Side-chain changes in a nanobody modelled against an Endozoicomonas phytochrome sensor protein

The surface that the nanobody covered on its target, a phytochrome sensor protein from Endozoicomonas, had two parts. One was a largely helical patch rich in leucine and phenylalanine. The other was a neighbouring stretch of loop and helix that offered an arginine, several small side chains and partners for hydrogen bonds. Structures and effects alike were computed rather than measured, with each effect drawn from a comparison of predicted interfaces.

Target sequence: MTDSATPESSAAIPTLSSDESDKKPLDELTSAEVAEYLQQNPDFFMGQDDLLMSLSLPHQRGSAISLYERQLMLLRERNDELKQRLNRLISVAHDNDRLFDSSRRLVLALIESRDLEQVTETLRDGLENDFGVEFHALILFNKEPVESPVRTENPDIANSVLGELLVNLNGGQKVVCGRLAEKELEFLFPNDHPNIGSVALSPLNFPDSVGVVALGSRDENHFRASMGNLFLGYLSDVLCRVLSRFI

Starting nanobody (VHH) sequence: QVQLVESGGGLVQPGGSLRLSCAASEFDFDDYIMNWVRQPPGKGLEWVSGYIDPGGGTTYADSVEGRFTIIRDNDKKMVYLQMTSLKTEDTAVYYCARENAAAAFFGLGELEVEGQGTQVTVSS

Backbone model:
């Protein structure tokens, strides 16, 4: 009945091309095999006018519809699906573009800072307004008390409280995320520690340890080991280089 | 509509093993970090494990590290949690959750739970 007139398939005596497939009698073909053959041979119906006239498909008016009408319906369904997928992708890309643009603006503003006060203000504005970070701390280490626009702490006290965290960070780990012990939270966030469920912490090293930067969230599942918060690690690399100009 | 369907839960004895499955559909699976979270009886959600894709690693909560393994199959849009050495404290409803990868990079990712979960009960 139907002739497989397309070039390469016919030469193989009704078998599919170089595949390891067995030859099949016509009455053993599955609908999937026929579909694959027609997909590989889109011109199959060229010159098959008698076949096209004899084929029938269900039709709303109680008569057969042509393959052309069926193809139109399938293309419309495919087009609608693609539109929906495109709209979802555009929405995700827009949110992603906003985050990357905010990170670029923050980094450029930090680089252009003229003093420590401007660094702290720029960081605060970026984290709070562009990234929605409610709790953050920038801490510099100094063995002697100093007047500074940036919070300073004694590195010996920091080591005594954050000891294992700092060892892991100095061992090449860029960011620690998770739930911290109460004394670690009290050190990092002395006024806000009761409200903090999770933390992301990164060292400021250039070339020596000069401090830490920390972000906090009320949600204990927010900062978790699954991420490592690669942006905070990147941000801390920028921060320590910017800060080195002023300390 | 986003679909996350968990399965494979059941009753096991302490020290036993179980494999959970999550079938994902109706979203761009590759744009998301896939996670497992659980809800023990009478408690809130607790993060268990995450799989960062592509090229990322696997991560685990301290309570399950060494005992649980997260597996991801992008071709089938499936996530699995292979659990071994199960303890009574692992008793919970387990959910898979998606997390937008770009938001997660910035530390802003939220765990999105959509399914009904699958019950895991570990008891003698």
């Amino acid at each position: 009945m139907t002739d497989s007139a397309t070039p390469e398939s016919s030469a193989a005596i009704p078998t599919l091309s170089s595949d390891e497939s067995d030859k099949k009698p016509l009455d053993e073909l599955t609908s999937a095999e026929v579909a694959e053959y027609l997909q590989q041979n889109p011109d199959f119906f060229m010159g098959q006018d008698d076949l096209l006239m004899s084929l029938s498909l269900p039709h709303q008016r109680g008569s057969a519809i042509s393959l052309y009408e069926r193809q139109l319906m399938l293309l419309r369904e495919r087009n609608d699906e693609l539109k929906q997928r495109l709209n979802r992708l555009i929405s995700v890309a827009h949110d992603n573009d906003r985050l990357f643009d905010s990170s670029r603006r923050l980094v450029l503003a930090l680089i252009e800072s003229r003093d420590l006060e401007q660094v702290t203000e720029t960081l605060r504005d970026g984290l709070e307004n562009d990234f929605g970070v409610e709790f953050h701390a920038l801490i510099l280490f100094n063995k002697e008390p100093v007047e500074s626009p940036v919070r300073t702490e004694n590195p010996d006290i920091a080591n005594s409280v954050l000891g294992e965290l700092l060892v892991n960070l100095n061992g090449g780990q860029k960011v620690v995320c998770g739930r911290l012990a109460e004394k670690e939270l009290e050190f990092l966030f002395p006024n806000d520690h009761p409200n903090i469920g999770s933390v992301a912490l990164s060292p400021l090293n250039f070339p020596d340890s000069v401090g830490v930067v920390a972000l906090g969230s009320r949600d204990e599942n927010h900062f978790r080991a699954s991420m490592g918060n690669l942006f905070l690690g990147y941000l801390s690399d920028v921060l320590c280089r910017v800060l080195s100009r002023f300390i | 509509q986003v679909q996350l369907v968990e399965s494979g839960g059941g009753l096991v004895q302490p020290g036993g093993s179980l494999r959970l499955s999550c079938a994902a559909s109706e979203f761009d699976f590759d744009d998301y970090i896939m996670n497992w979270v659980r809800q023990p009886p009478g408690k809130g959600l607790e993060w268990v494990s995450g799989y960062i894709d592509p090229g990322g690693g696997t991560t685990y909560a301290d309570s399950v590290e060494g005992r649980f393994t997260i597996i991801r199959d992008n071709d089938k849009k499936m996530v699995y949690l292979q659990m071994t050495s199960l303890k009574t404290e692992d008793t919970a409803v387990y959910y898979c959750a998606r997390e937008n990868a770009a938001a997660a990079f910035f530390g802003l990712g939220e765990l999105e739970v959509e399914g009904q979960g699958t019950q895991v009960t570990v008891s003698s």

Residues were numbered sequentially along each chain, not by an antibody convention. In the starting model, the binder's long third loop laid F105, F106 and L108 against the hydrophobic patch, while its E99 and L111 met target R224. Binder I33, L45, W47, I52 and T59 lined the stretch from target N221 to M227. Each step changed the working design, meaning the best binder up to that point, and was compared with it.

The first step combined D31E and E99P. Binder D31 had no consistent contact with the target, whereas E99 formed a salt bridge with target R224. Predicted binding was far weaker, and the variant could not be placed on the target with confidence. Proline removes the negative charge and restricts the backbone, which made E99P the likelier cause, although the two changes were not separated.

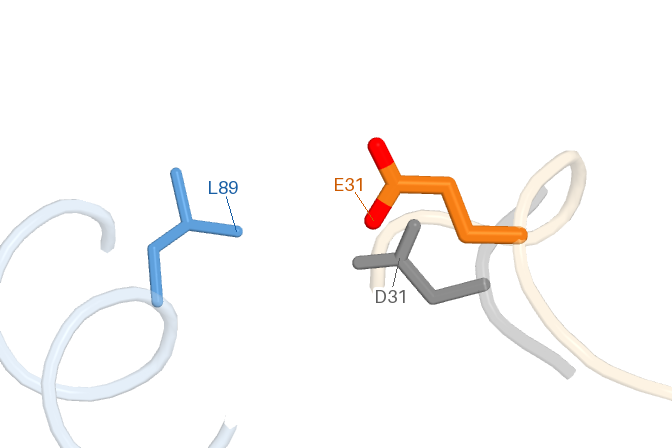
Binder change D31E near target L89, with the variant laid onto the earlier design's pose, the old side chain in gray, the new one in orange and the target in blue. These views use one predicted model apiece and draw its polar contacts as dashes; some don't hold up in repeat predictions, and the text doesn't count them.

The second step introduced N35W and G50N. Binder N35 only grazed target R224, and G50 made no lasting contact. The pair was strongly disfavored by the calculation, and no reliable binding arrangement emerged. Both changes added bulk to neighbouring strands of the nanobody, so crowding was a plausible explanation, but neither could be blamed individually.

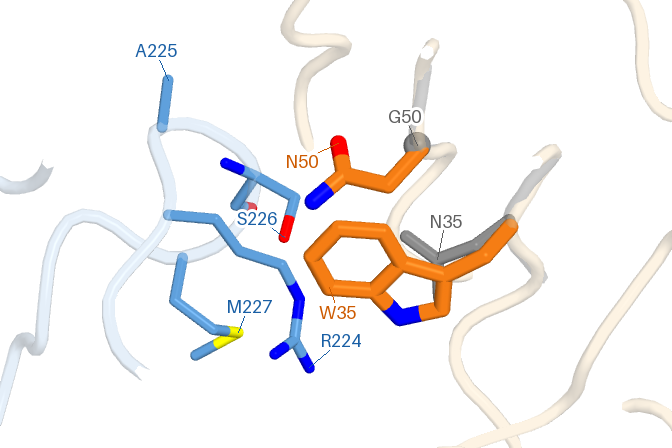
Binder changes N35W and G50N, laid onto the earlier design's pose, with target R224, A225, S226 and M227.

In the third step, F105I replaced a phenylalanine that rested against target L230 and F231 and shared a main-chain hydrogen bond with F231. Predicted affinity was much lower, and the binder's placement became uncertain. Isoleucine is also hydrophobic, so the loss suggested that the size or flat shape of the ring mattered.

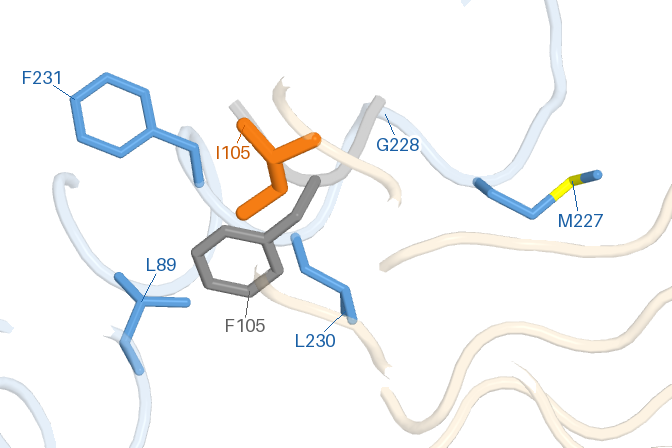
Binder change F105I with target L89, M227, G228, L230 and F231.

The fourth step paired I52L with A102P. Binder I52 lay against target S226 and M227, and binder A102 against target N96. The pair was predicted to diminish binding sharply and gave no trustworthy model of the complex. Proline may have distorted the long loop, or leucine's different branching may have fitted poorly, and the step could not distinguish the two.

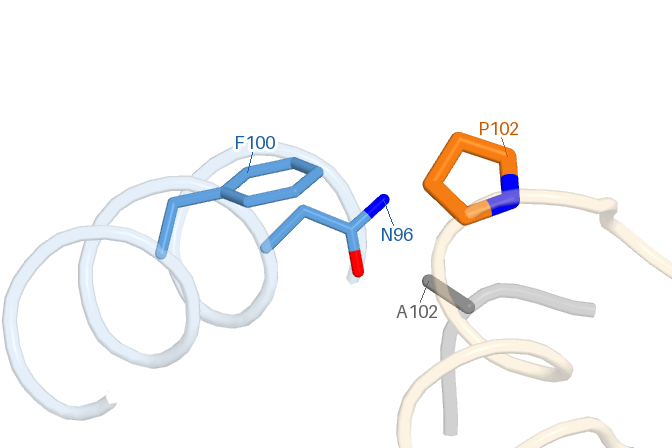
Binder change A102P with target N96 and F100.

Next, G50K alone replaced the binder glycine at position 50, which had no regular partner on the target. This change was expected to reduce affinity greatly. The complex had no dependable geometry from which to read new contacts. Together with the second step, the result suggested that this position had little room for a larger side chain, and a positive charge near target R224 may have added to the cost.

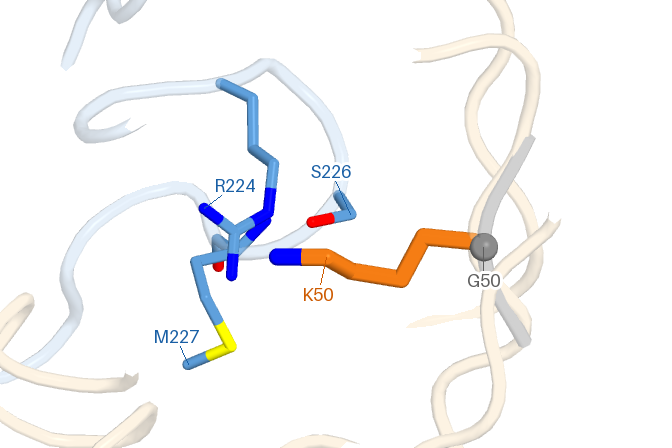
Binder change G50K, laid onto the earlier design's pose, with target R224, S226 and M227.

The sixth step brought in A102I and E110K. Binder A102 touched target N96, while binder E110 had no persistent contact. Predicted binding was stronger, and both changes entered the working design. I102 kept the contact with N96 and also reached target F100, whereas K110 still had no steady partner. Added hydrophobic packing at position 102 was the simplest explanation, although a contribution from the charge reversal could not be excluded.

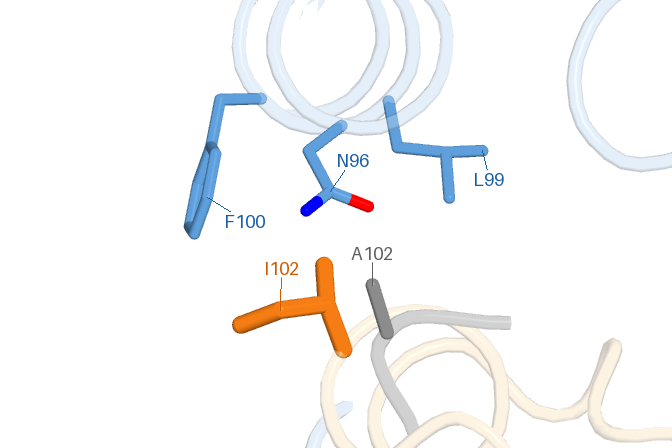
Binder change A102I with target N96, L99 and F100.

The seventh step, F105Y, added a hydroxyl to the ring that lay on target L230 and F231. It was favored by the calculation and was carried forward. Y105 retained both packing partners and the main-chain hydrogen bond with F231, so the contacts did not explain the gain. The more polar ring may have suited a partly exposed site.

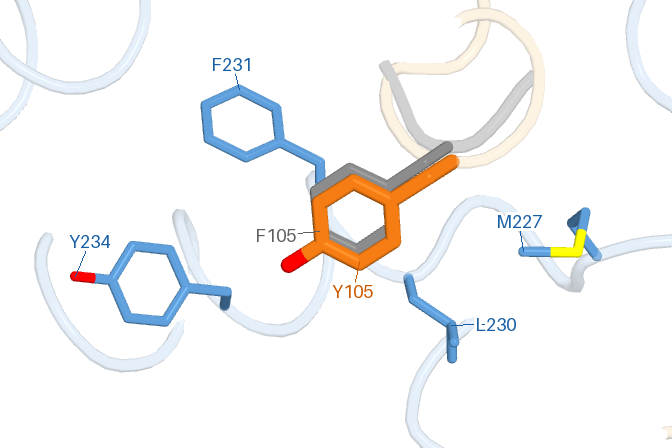
Binder change F105Y with target M227, L230, F231 and Y234.

Y105I then exchanged that tyrosine, in contact with target L230 and F231, for a branched aliphatic residue. Predicted affinity was lower, and the working design kept Y105. I105 made main-chain hydrogen bonds with both target residues but packed against L230 alone. Elsewhere, binder W47 gained contact with target S226, and binder T59 formed a hydrogen bond to the S226 backbone. These additions apparently did not make up for the lost packing on F231.

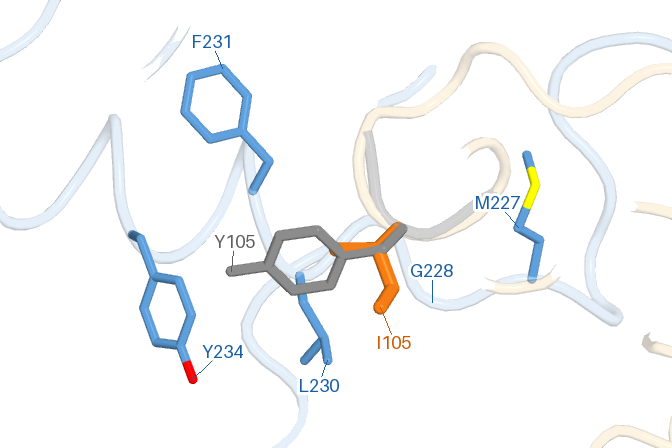
Binder change Y105I with target M227, G228, L230, F231 and Y234.

The ninth step, Y105L, put leucine where the ring met target L230 and F231. It was predicted to diminish binding severely, and no well-defined complex was obtained. Leucine branches farther from the backbone than isoleucine, so the shared problem was probably the missing ring.

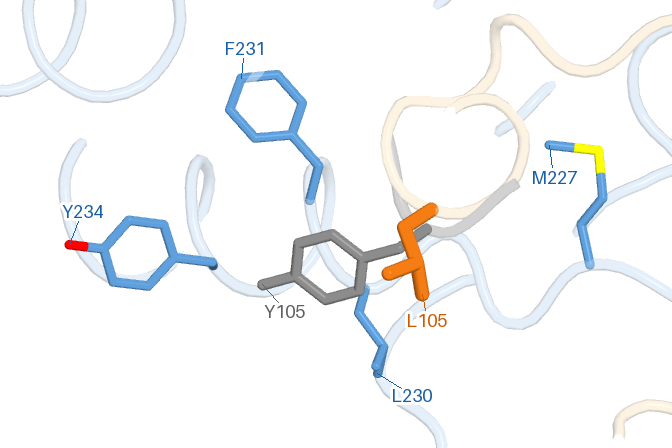
Binder change Y105L with target M227, L230, F231 and Y234.

The tenth step combined T59I and E99G. Binder T59 sat against target A225 and S226, and binder E99 paired with target R224. Predicted binding was much weaker, with no credible placement of the binder. As in the first step, the acidic group at position 99 was gone, which pointed to the salt bridge. A looser backbone at the glycine or the loss of the threonine hydroxyl could also have contributed.

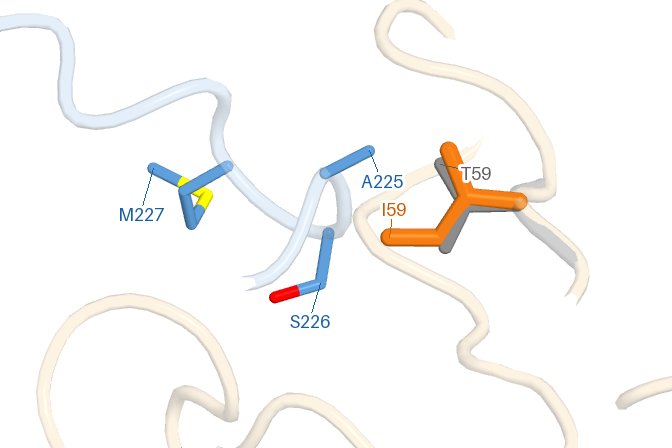
Binder change T59I, laid onto the earlier design's pose, with target A225, S226 and M227.

The eleventh step made E26G and Y105F. Binder E26 only brushed target R88, while binder Y105 lay on target L230 and F231. The pair was disfavored by the calculation. G26 made marginal contact with target R85 and R88, binder V2 met R88, and binder W47 gained contact with target N221. F105 kept the tyrosine's partners, so the contacts offered no clear cause. The outcome agreed with the preference for tyrosine in the seventh step, though E26G may have played a part.

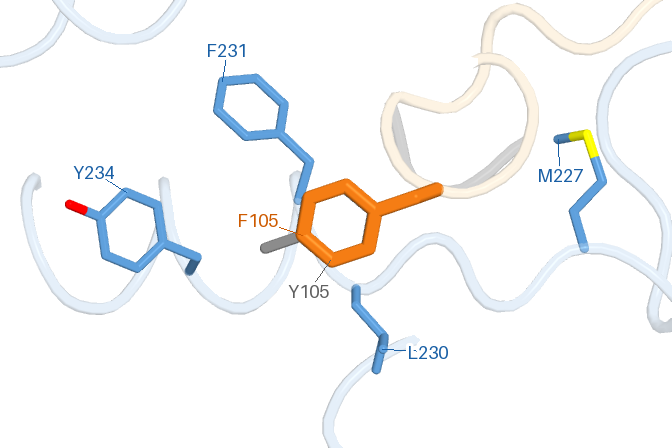
Binder change Y105F with target M227, L230, F231 and Y234.

In the twelfth step, Y105V substituted valine for the tyrosine beside target L230 and F231. Predicted affinity was far lower, and the model did not settle on a convincing arrangement. Valine, the smallest residue tried here, presumably could not cover the surface that the ring had occupied.

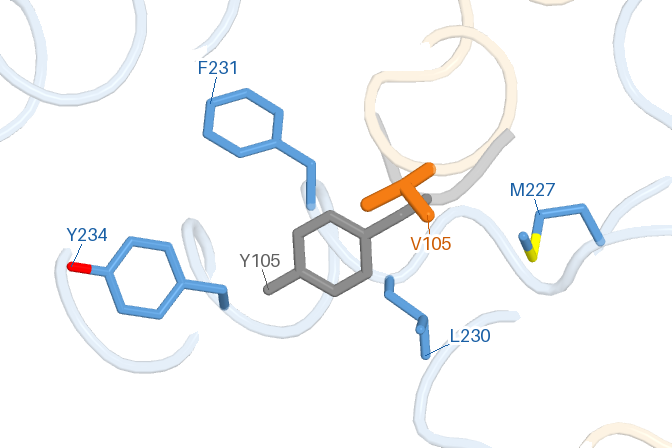
Binder change Y105V with target M227, L230, F231 and Y234.

The thirteenth step joined E99R with Y105F, altering both the salt-bridge partner of target R224 and the ring on target L230 and F231. The combination was expected to reduce affinity substantially and left the binding geometry unresolved. Phenylalanine at position 105 had supported a defined complex in earlier variants, so repulsion between binder R99 and target R224 was the more probable main cause.

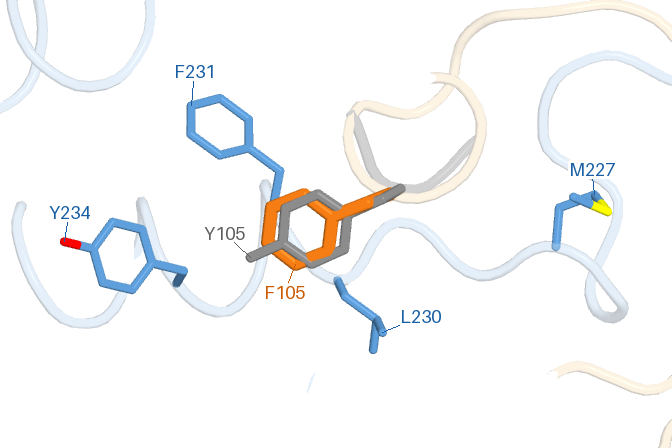
Binder change Y105F beside target M227, L230, F231 and Y234.

The fourteenth step introduced E99D and A103R. Binder E99 held the salt bridge to target R224, and binder A103 lightly touched target L99. The pair was predicted to boost binding, and both changes were kept. D99 preserved the salt bridge, while R103 still only skimmed L99. Binder I33 and W47 gained packing against target S226, and binder N35 formed a hydrogen bond to it, while binder I52 lost contact with target M227. The shorter acid may have let the nanobody settle closer around S226, but neither change was tested alone.

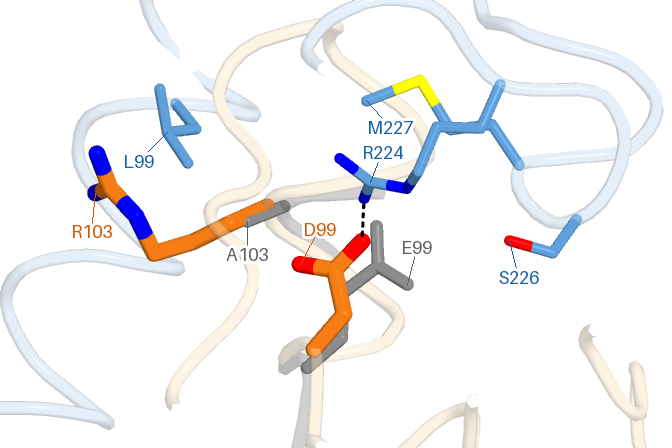
Binder changes E99D and A103R with target L99, R224, S226 and M227.

This variant was the best of the series and carried E99D, A102I, A103R, F105Y and E110K. Its predicted binding was far stronger than that of the starting design. Its interface, modelled with moderate confidence, also included a salt bridge from binder D28 to target R85 and contact between binder Y105 and target N229.

Final sequence: QVQLVESGGGLVQPGGSLRLSCAASEFDFDDYIMNWVRQPPGKGLEWVSGYIDPGGGTTYADSVEGRFTIIRDNDKKMVYLQMTSLKTEDTAVYYCARDNAIRAYFGLGKLEVEGQGTQVTVSS

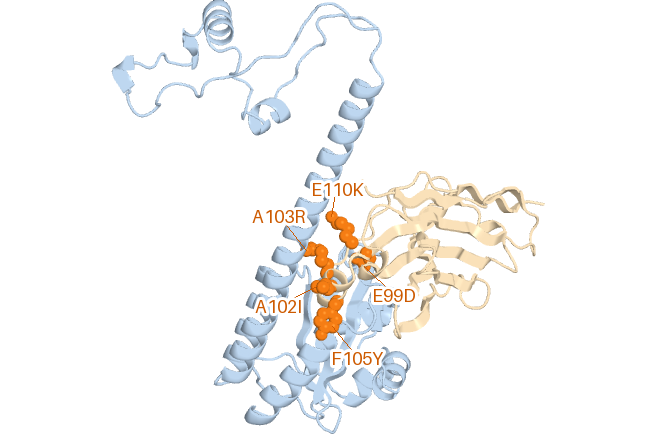
The whole final complex, with the target in pale blue, the binder in pale orange and the side chains that differ from the start as orange spheres.

Overall, the predictions favored a binder with an aromatic ring at position 105, preferably tyrosine, against target L230 and F231, and an acidic residue at position 99 opposite target R224. Aspartate at 99 and isoleucine at 102, which reached target F100, were each favored as part of a pair. Binder F106 and L108 covered the hydrophobic patch and binder W47 lay along target N221 to S226, although these three were never varied. The predictions disfavored aliphatic residues at 105 and lysine in place of G50, as well as paired changes that removed the acid at 99, put proline at 102 or added bulk at 35 and 50.